Side-chain replacements in an antibody Fv modelled against an ArnR1-like protein

The binder covers an exposed loop of the target and parts of the neighbouring helices and strands, a surface that mixes charged and hydrophobic side chains. The target is an ArnR1-like winged helix-turn-helix domain-containing protein from Thermoprotei, possibly a single domain of it. All structures and outcomes here are computed by a prediction model, and real binding may differ.

Target: MNPREKLLAMLKAMVDRLVSPSDVIASTGLPRYEVLAAFHVFEALGIVKRVYSRGNYRLYQLTEEGVKLLKALEKKGDIKIDVEEVSIEAQEGEATISVEA

Starting Fv: VH: QVQLQESGPGLVKPSETLSLTCTVSGYDSISLYSWGWIRQPPGKGLEWIGSILYDRKTYYNPSLKTRVTISVDTSKNQFSLKLSSVTAADTAVYYCARILRHYIPSSGITVLIIMIWGQGTMVTVSS VL: QSALTQPPSASGSPGQSVTISCTGTSSDIGKFDGVSWYQQHPGKAPKLMIYEVSIRNSGVPDRFSGSKSGNTASLTVSGLQAEDEADYYCSSTDSSYNVVFGGGTKLTVL

The two are predicted to dock like this:
């Protein structure tokens, strides 16, 4: 399974679910270390959000950006990721990710 | 900031079909999500009517199954309820809902959690 | 008759704790690990308070807690406040994906 196929499989396992990384490991059959590392990236990029954490039990939900990435990965061709900084008048900047197929 | 809003006639005659639409805002598309309908007769408890899951399989309350149809119109970001052959017993507040599937490792089952409720719309069945 | 049984009412004074029970009467509800709790104020839509027995939904105060023992789930409201006066419903899902609600418990703050 190539990296794009692995990424797609992980995102599909999260569609319309609350999931732990262990659930994704079980449903995809991917190596544990790859799934755990991917979740760090997913959370950092806003592809998933963590909705619960207690010890090692963590539940995540795919975000709207995660759904956009899933749809883009299902299409043929290259993906463009545009990154822009969103300024908020109240003191904080926020980066957003746009995905185009 | 996802919002669900029920719409449809507030009065339906006996033996006719109750038809409600839920308009969803806050998502770009509703195609990958699961949806449901719940009702509550005046002064009584909650009753699940049915669900349409992300894969478009439907699950209906056995007591209503022969009379219920739930469908999704992704082009309008809407889903709907049709309940045929209504009687006074179908008078209730009807809620549309966003449903989330949750796998429970300790029991190995999946449950449906009602994450977001619409505001509710009263439907009265009267002649 | 629901496969989930709740007392019809419960009451407590401000600052006290109240526990509402939800007992499974059908083996098809599983081991009761998937119970959720909904709060409904009069004239309002219900809202999700707790799922998977004890996990609080976002924005739910920590004075709301859930637990289970055997086939009975419990919602505990500690430090009872006037706004906690509402109807409370437990819910779960059977093996055929039927969503089941308890009959509801009216919580009165005295």

Binder residues carry H: (heavy chain) or L: (light chain), and target residues have no prefix. Numbering is sequential along each chain rather than by an antibody scheme. Initially, CDR-H3 lies along the target loop at D16, R17 and L18, CDR-H1 reaches D16, E64, K68 and K71, and CDR-L2 meets Y52 and Y57. Each round modifies the parent, the best design so far.

Round 1. Per the model, H:L32Y with H:L100V probably enhances recognition of the target. In CDR-H1, leucine packs only on K71, whereas tyrosine spreads across V15, V67, L70, K71 and E74 and hydrogen-bonds to E74. A ring with a polar tip plausibly suits this hydrophobic patch with charged edges. In CDR-H3, valine keeps R17 and L18 but stops packing on D16. Neither replacement is isolated, and both are carried forward.

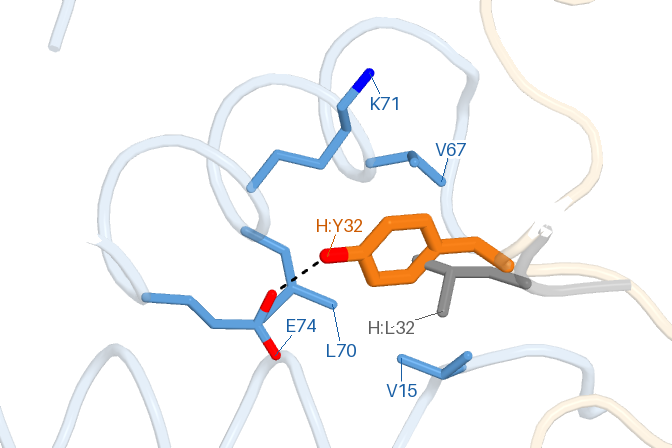
H:L32Y beside V15, V67, L70, K71 and E74, with the old side chain gray, the new one orange and target residues blue. Only one of the repeated predictions is pictured each time, with dashes for its possible hydrogen bonds; the discussion ignores those that don't recur across predictions.

Round 2. The model suggests that H:D28R, H:V100D and H:M115Q together leave affinity far lower than before. The variant cannot be placed reliably. Arginine replaces the salt-bridge partner of K71, aspartate puts a charge where valine meets L18, and glutamine makes the end of CDR-H3 more polar. Any of these could contribute.

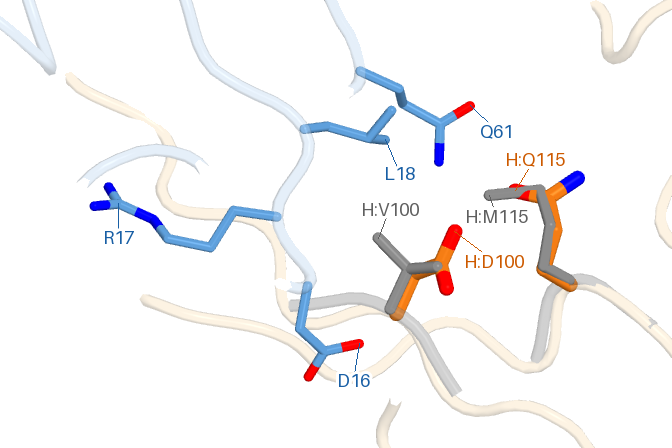
H:V100D and H:M115Q, overlaid on the parent's pose, near D16, R17, L18 and Q61.

Round 3. H:Y54R is predicted to be much worse than the parent. Both tyrosine and arginine at this CDR-H2 position pack on V15 and D16, so the contacts do not explain the drop.

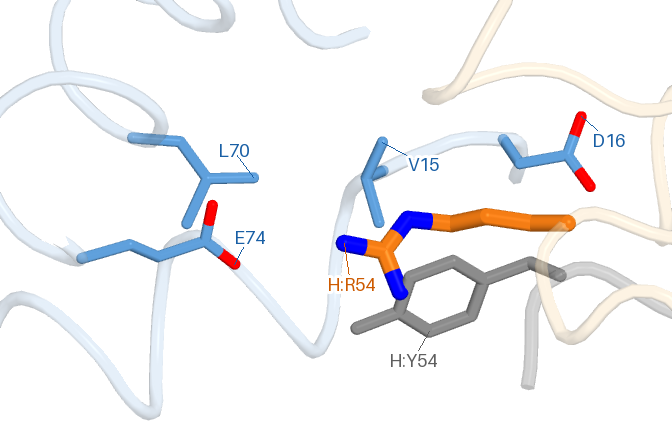
H:Y54R with V15, D16, L70 and E74.

Round 4. With H:S29R and H:S34G, the binder is expected to bind about as strongly as the parent, which is retained. H:R29 packs on K71 despite their like charges, and the H:D28 salt bridge to K71 disappears. Glycine gives up the serine's hydrogen bonds to D16, while H:Y54 gains bonds to D16 and E74. These gains and losses may offset each other.

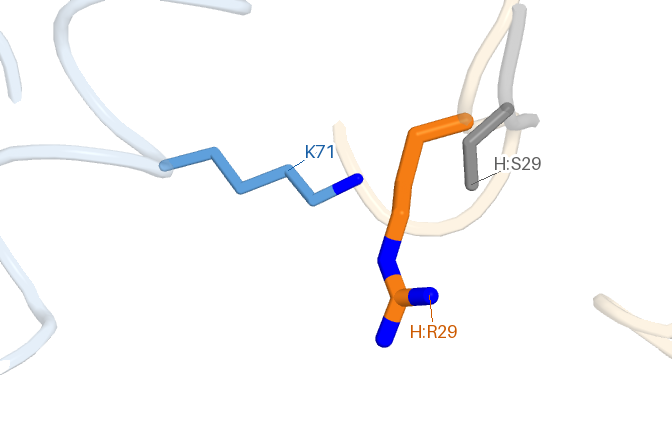
H:S29R next to K71.

Round 5. The sequence containing H:M115E is predicted to bind the target far more loosely. No dependable pose emerges, although the methionine only grazes L18 and Q61. A charge may be poorly tolerated near L18, or methionine may support the base of CDR-H3. Either reading could also apply to the polar glutamine of round 2.

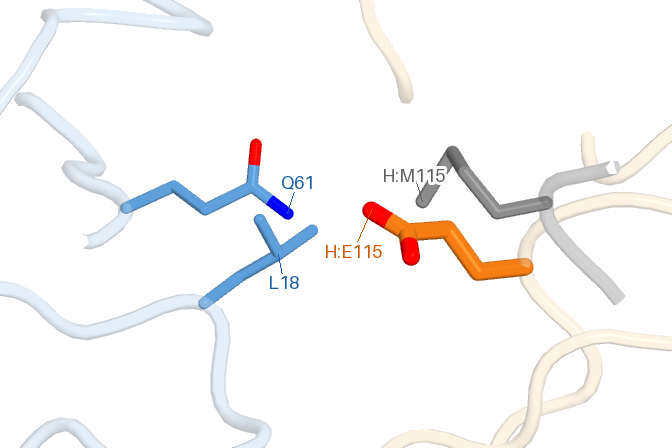
H:M115E near L18 and Q61.

Round 6. Per the model, H:Y27D with L:I55V probably impairs recognition severely. Aspartate presses a negative charge against E64, which tyrosine only brushes. Nearby, H:D28 loses its backbone hydrogen bond to E64 and its bridge to K71, and H:Y32 leaves V15. Valine in CDR-L2 still packs on Y52, so repulsion at CDR-H1 is the likelier cause, though it is not tested alone.

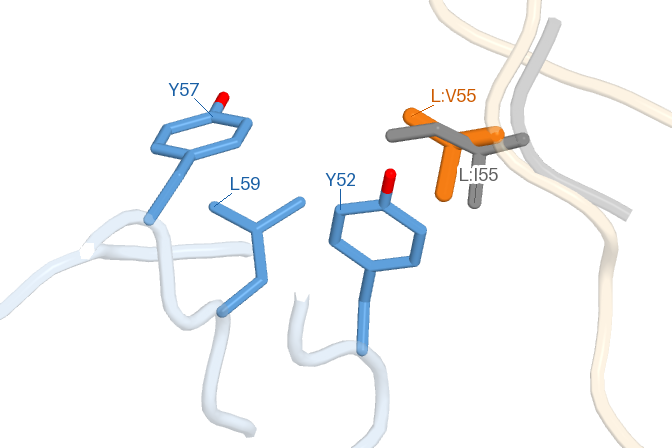
L:I55V beside Y52, Y57 and L59.

Round 7. The model suggests that H:Y32G with H:V100L leaves affinity much lower. The binder's position becomes uncertain. Glycine removes the whole side chain that covers the helical patch and bonds to E74. Because the starting design accommodates H:L100, the missing ring is the more plausible cause.

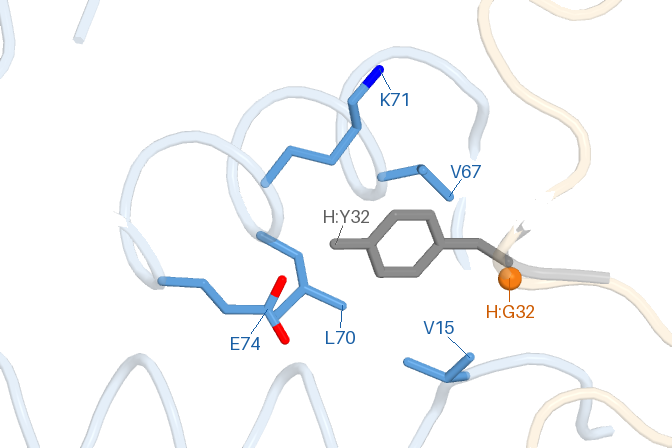
H:Y32G, superposed on the parent's pose, facing V15, V67, L70, K71 and E74.

Round 8. The combination of H:Y54R, H:I99L and H:V100L is predicted to be better than the parent. H:L100 adds D16 and Q61 to the valine's packing on R17 and L18, and L:Y51 gains a hydrogen bond to Q61. H:R54 stays on V15 and now hydrogen-bonds to the K12 backbone. H:L99, like isoleucine, hardly meets D16, and the CDR-H1 hydrogen bonds to E64 are lost. Since H:Y54R alone fares badly in round 3, its effect appears to depend on the accompanying CDR-H3 residues. All three replacements are carried forward.

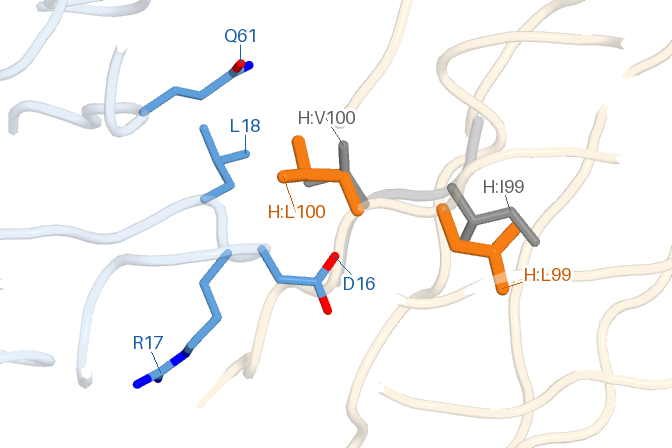
H:V100L and H:I99L against D16, R17, L18 and Q61.

Round 9. With H:Y33H and H:L100F, the binder is expected to bind far more weakly than the parent. The model finds no convincing arrangement. Phenylalanine may be too bulky for a site that takes leucine or valine. H:Y33 touches D16 and V67 only lightly but could help shape CDR-H1, so the cause remains open.

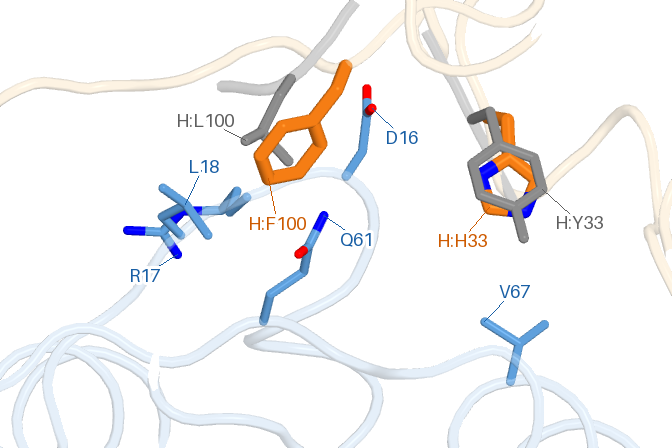
H:L100F and H:Y33H near D16, R17, L18, Q61 and V67.

Round 10. The sequence containing H:Y32R, H:Y33S and H:S34Y is predicted to bind much more loosely. Its docking is unresolved. Arginine brings a positive charge to the ring's site beside K71, serine removes the neighbouring ring, and a bulky tyrosine replaces the serine that bonds to D16. Their effects cannot be separated here.

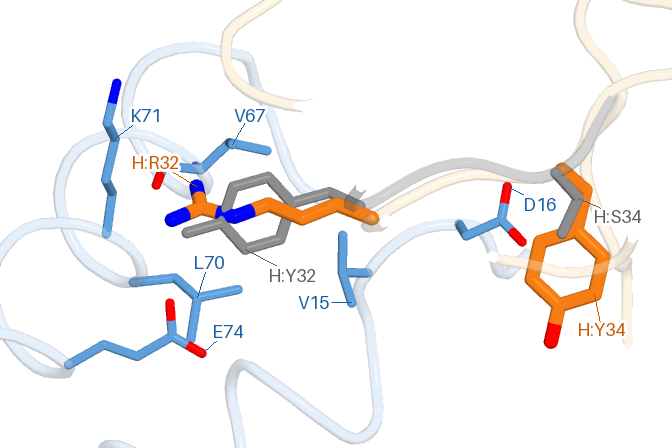
H:Y32R and H:S34Y, laid onto the parent's pose, with V15, D16, V67, L70, K71 and E74.

Round 11. Per the model, L:D28N probably enhances recognition. Neither residue at this CDR-L1 position makes steady contact with the target, and the only other change is that L:E52 stops packing on L18. The contacts do not account for the gain, which may be an indirect effect of removing a charge. The replacement is carried forward.

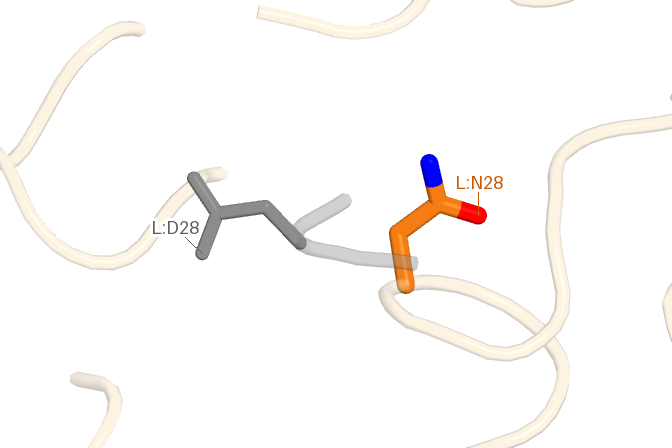
L:D28N, with the earlier binder overlaid on the new pose and no target residue close enough to draw.

Round 12. The model suggests that H:I104Y, H:L112F and L:S54V together leave affinity lower than before. Valine packs on Y52, which serine only skims, but neither CDR-H3 position holds a steady target contact before or after. Packing is gained on V67, L59 and L18, while the H:D28 bridge to K71 is lost. The new rings may alter the loop's conformation.

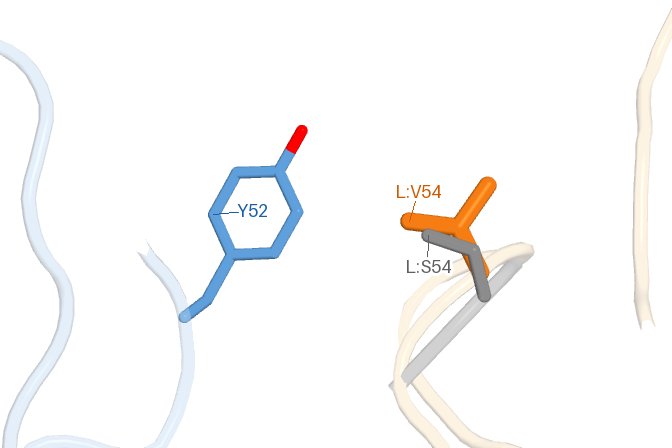
L:S54V next to Y52.

Round 13. The combination of H:D28V, H:S29T and H:Y33N is predicted to be far worse than the parent. No pose is well supported. Valine cannot pair with K71, though round 4 loses that bridge without net cost. The other two positions have only marginal contacts, so a change in CDR-H1 shape is a possible explanation.

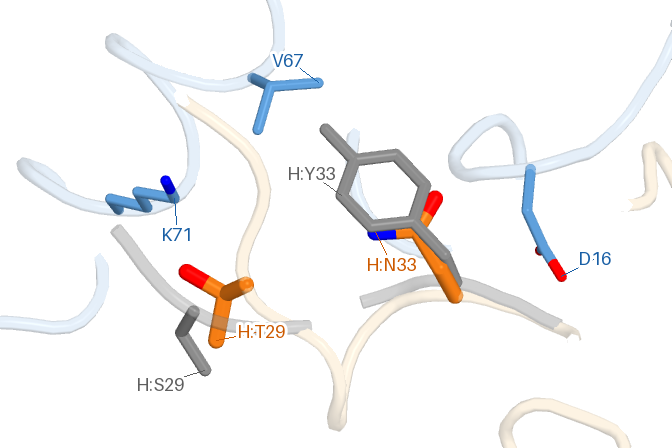
H:S29T and H:Y33N, placed on the parent's pose, near D16, V67 and K71.

Round 14. With L:S54V alone, the binder is expected to bind about as strongly as the parent, which is retained. Valine again packs on Y52, with no evident benefit. This points to the CDR-H3 replacements, alone or combined with valine, as the source of the loss in round 12.

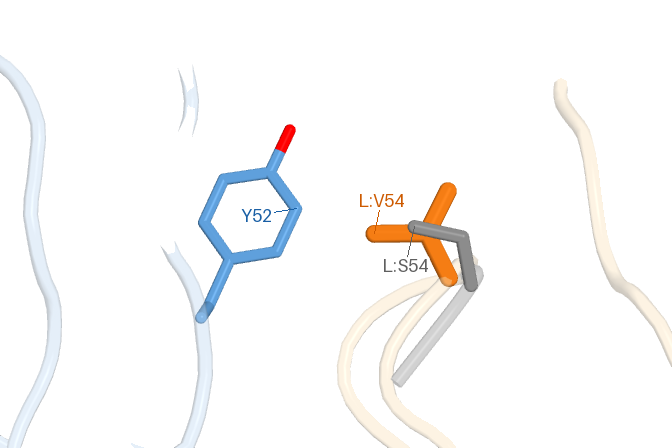
L:S54V alone, beside Y52.

Round 15. The sequence containing H:S34Y is predicted to bind far more loosely. The model cannot settle on a complex. Serine hydrogen-bonds to D16, but round 4 tolerates glycine here, so crowding by the rigid ring is a likelier cause than the missing bond. This replacement could suffice to explain round 10.

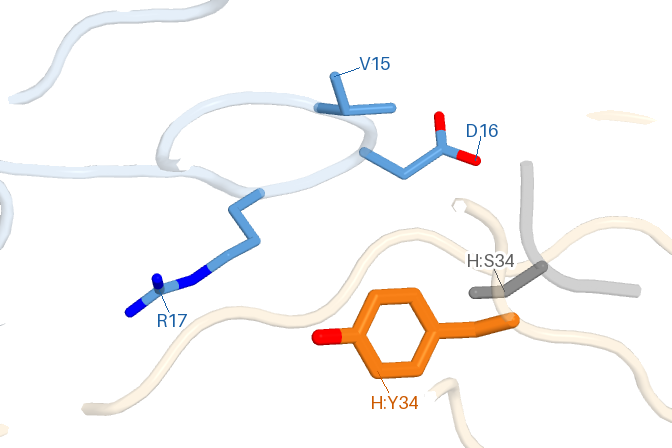
H:S34Y with V15, D16 and R17.

Round 16. Per the model, H:Y32D with H:S34R probably impairs recognition. Aspartate trades the ring's packing and hydrogen bond for a salt bridge to K12, and sits near the like-charged E74. The flexible arginine bonds to the V15 backbone instead of D16 but lies against the positive R17. H:R98 gains a bridge to D16, while H:D28 loses K71, H:R54 loses V15 and H:L100 loses L18. The new polar contacts apparently fail to compensate.

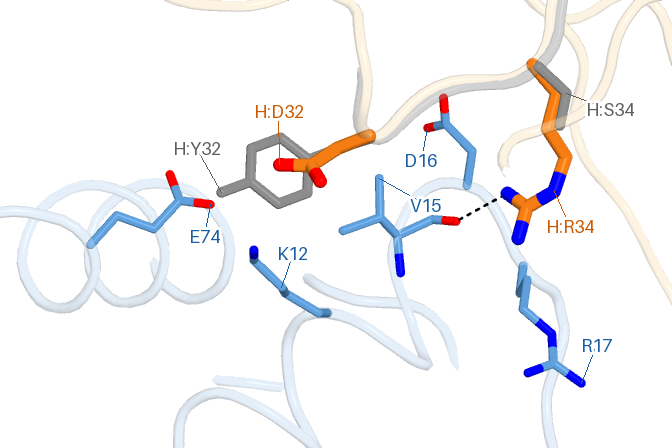
H:Y32D and H:S34R near K12, V15, D16, R17 and E74, with the parent overlaid on the new pose.

The best design is that of round 11, which differs from the start by H:L32Y, H:Y54R, H:I99L and L:D28N. Its interface is modelled with confidence, and it is predicted to bind far better than the starting Fv.

Final Fv: VH: QVQLQESGPGLVKPSETLSLTCTVSGYDSISYYSWGWIRQPPGKGLEWIGSILRDRKTYYNPSLKTRVTISVDTSKNQFSLKLSSVTAADTAVYYCARLLRHYIPSSGITVLIIMIWGQGTMVTVSS VL: QSALTQPPSASGSPGQSVTISCTGTSSNIGKFDGVSWYQQHPGKAPKLMIYEVSIRNSGVPDRFSGSKSGNTASLTVSGLQAEDEADYYCSSTDSSYNVVFGGGTKLTVL

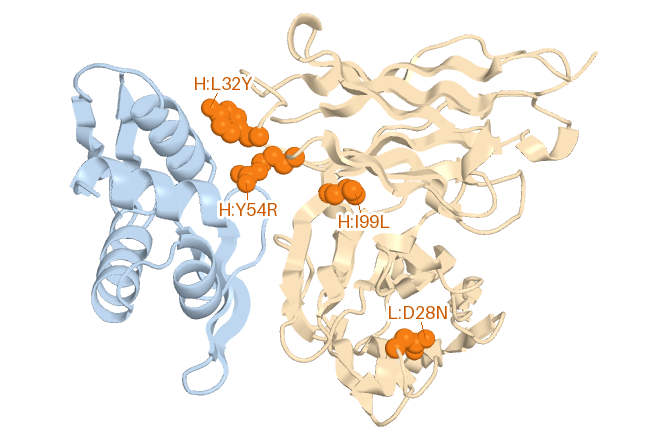
The final complex, with the target pale blue, the binder pale orange and side chains that differ from the start as orange spheres.

The predictions favor a binder that holds both the target loop and the adjacent helical patch. On the loop, H:R101, which is never varied, pairs its backbone with D16 and L18 and forms a salt bridge to D16. It is supported by a small residue at H:34 and a medium aliphatic one at H:100, while H:H102 and L:Y51 pack on L18. On the patch, the favored residue is H:Y32, whose ring covers V15, L70 and K71 and hydrogen-bonds to E74. H:D28 pairs with K71, and L:I55 rests on V51 and Y52. Arginine at H:54 is favored only in the company of H:L99 and H:L100, and asparagine is preferred to aspartate at L:28.

The clearest things to avoid are tyrosine at H:34 and glutamate at H:115. On evidence from combined replacements only, the predictions also disfavor losing the tyrosine at H:32 or H:33, placing an acid at H:27 beside E64, and putting aspartate or phenylalanine at H:100.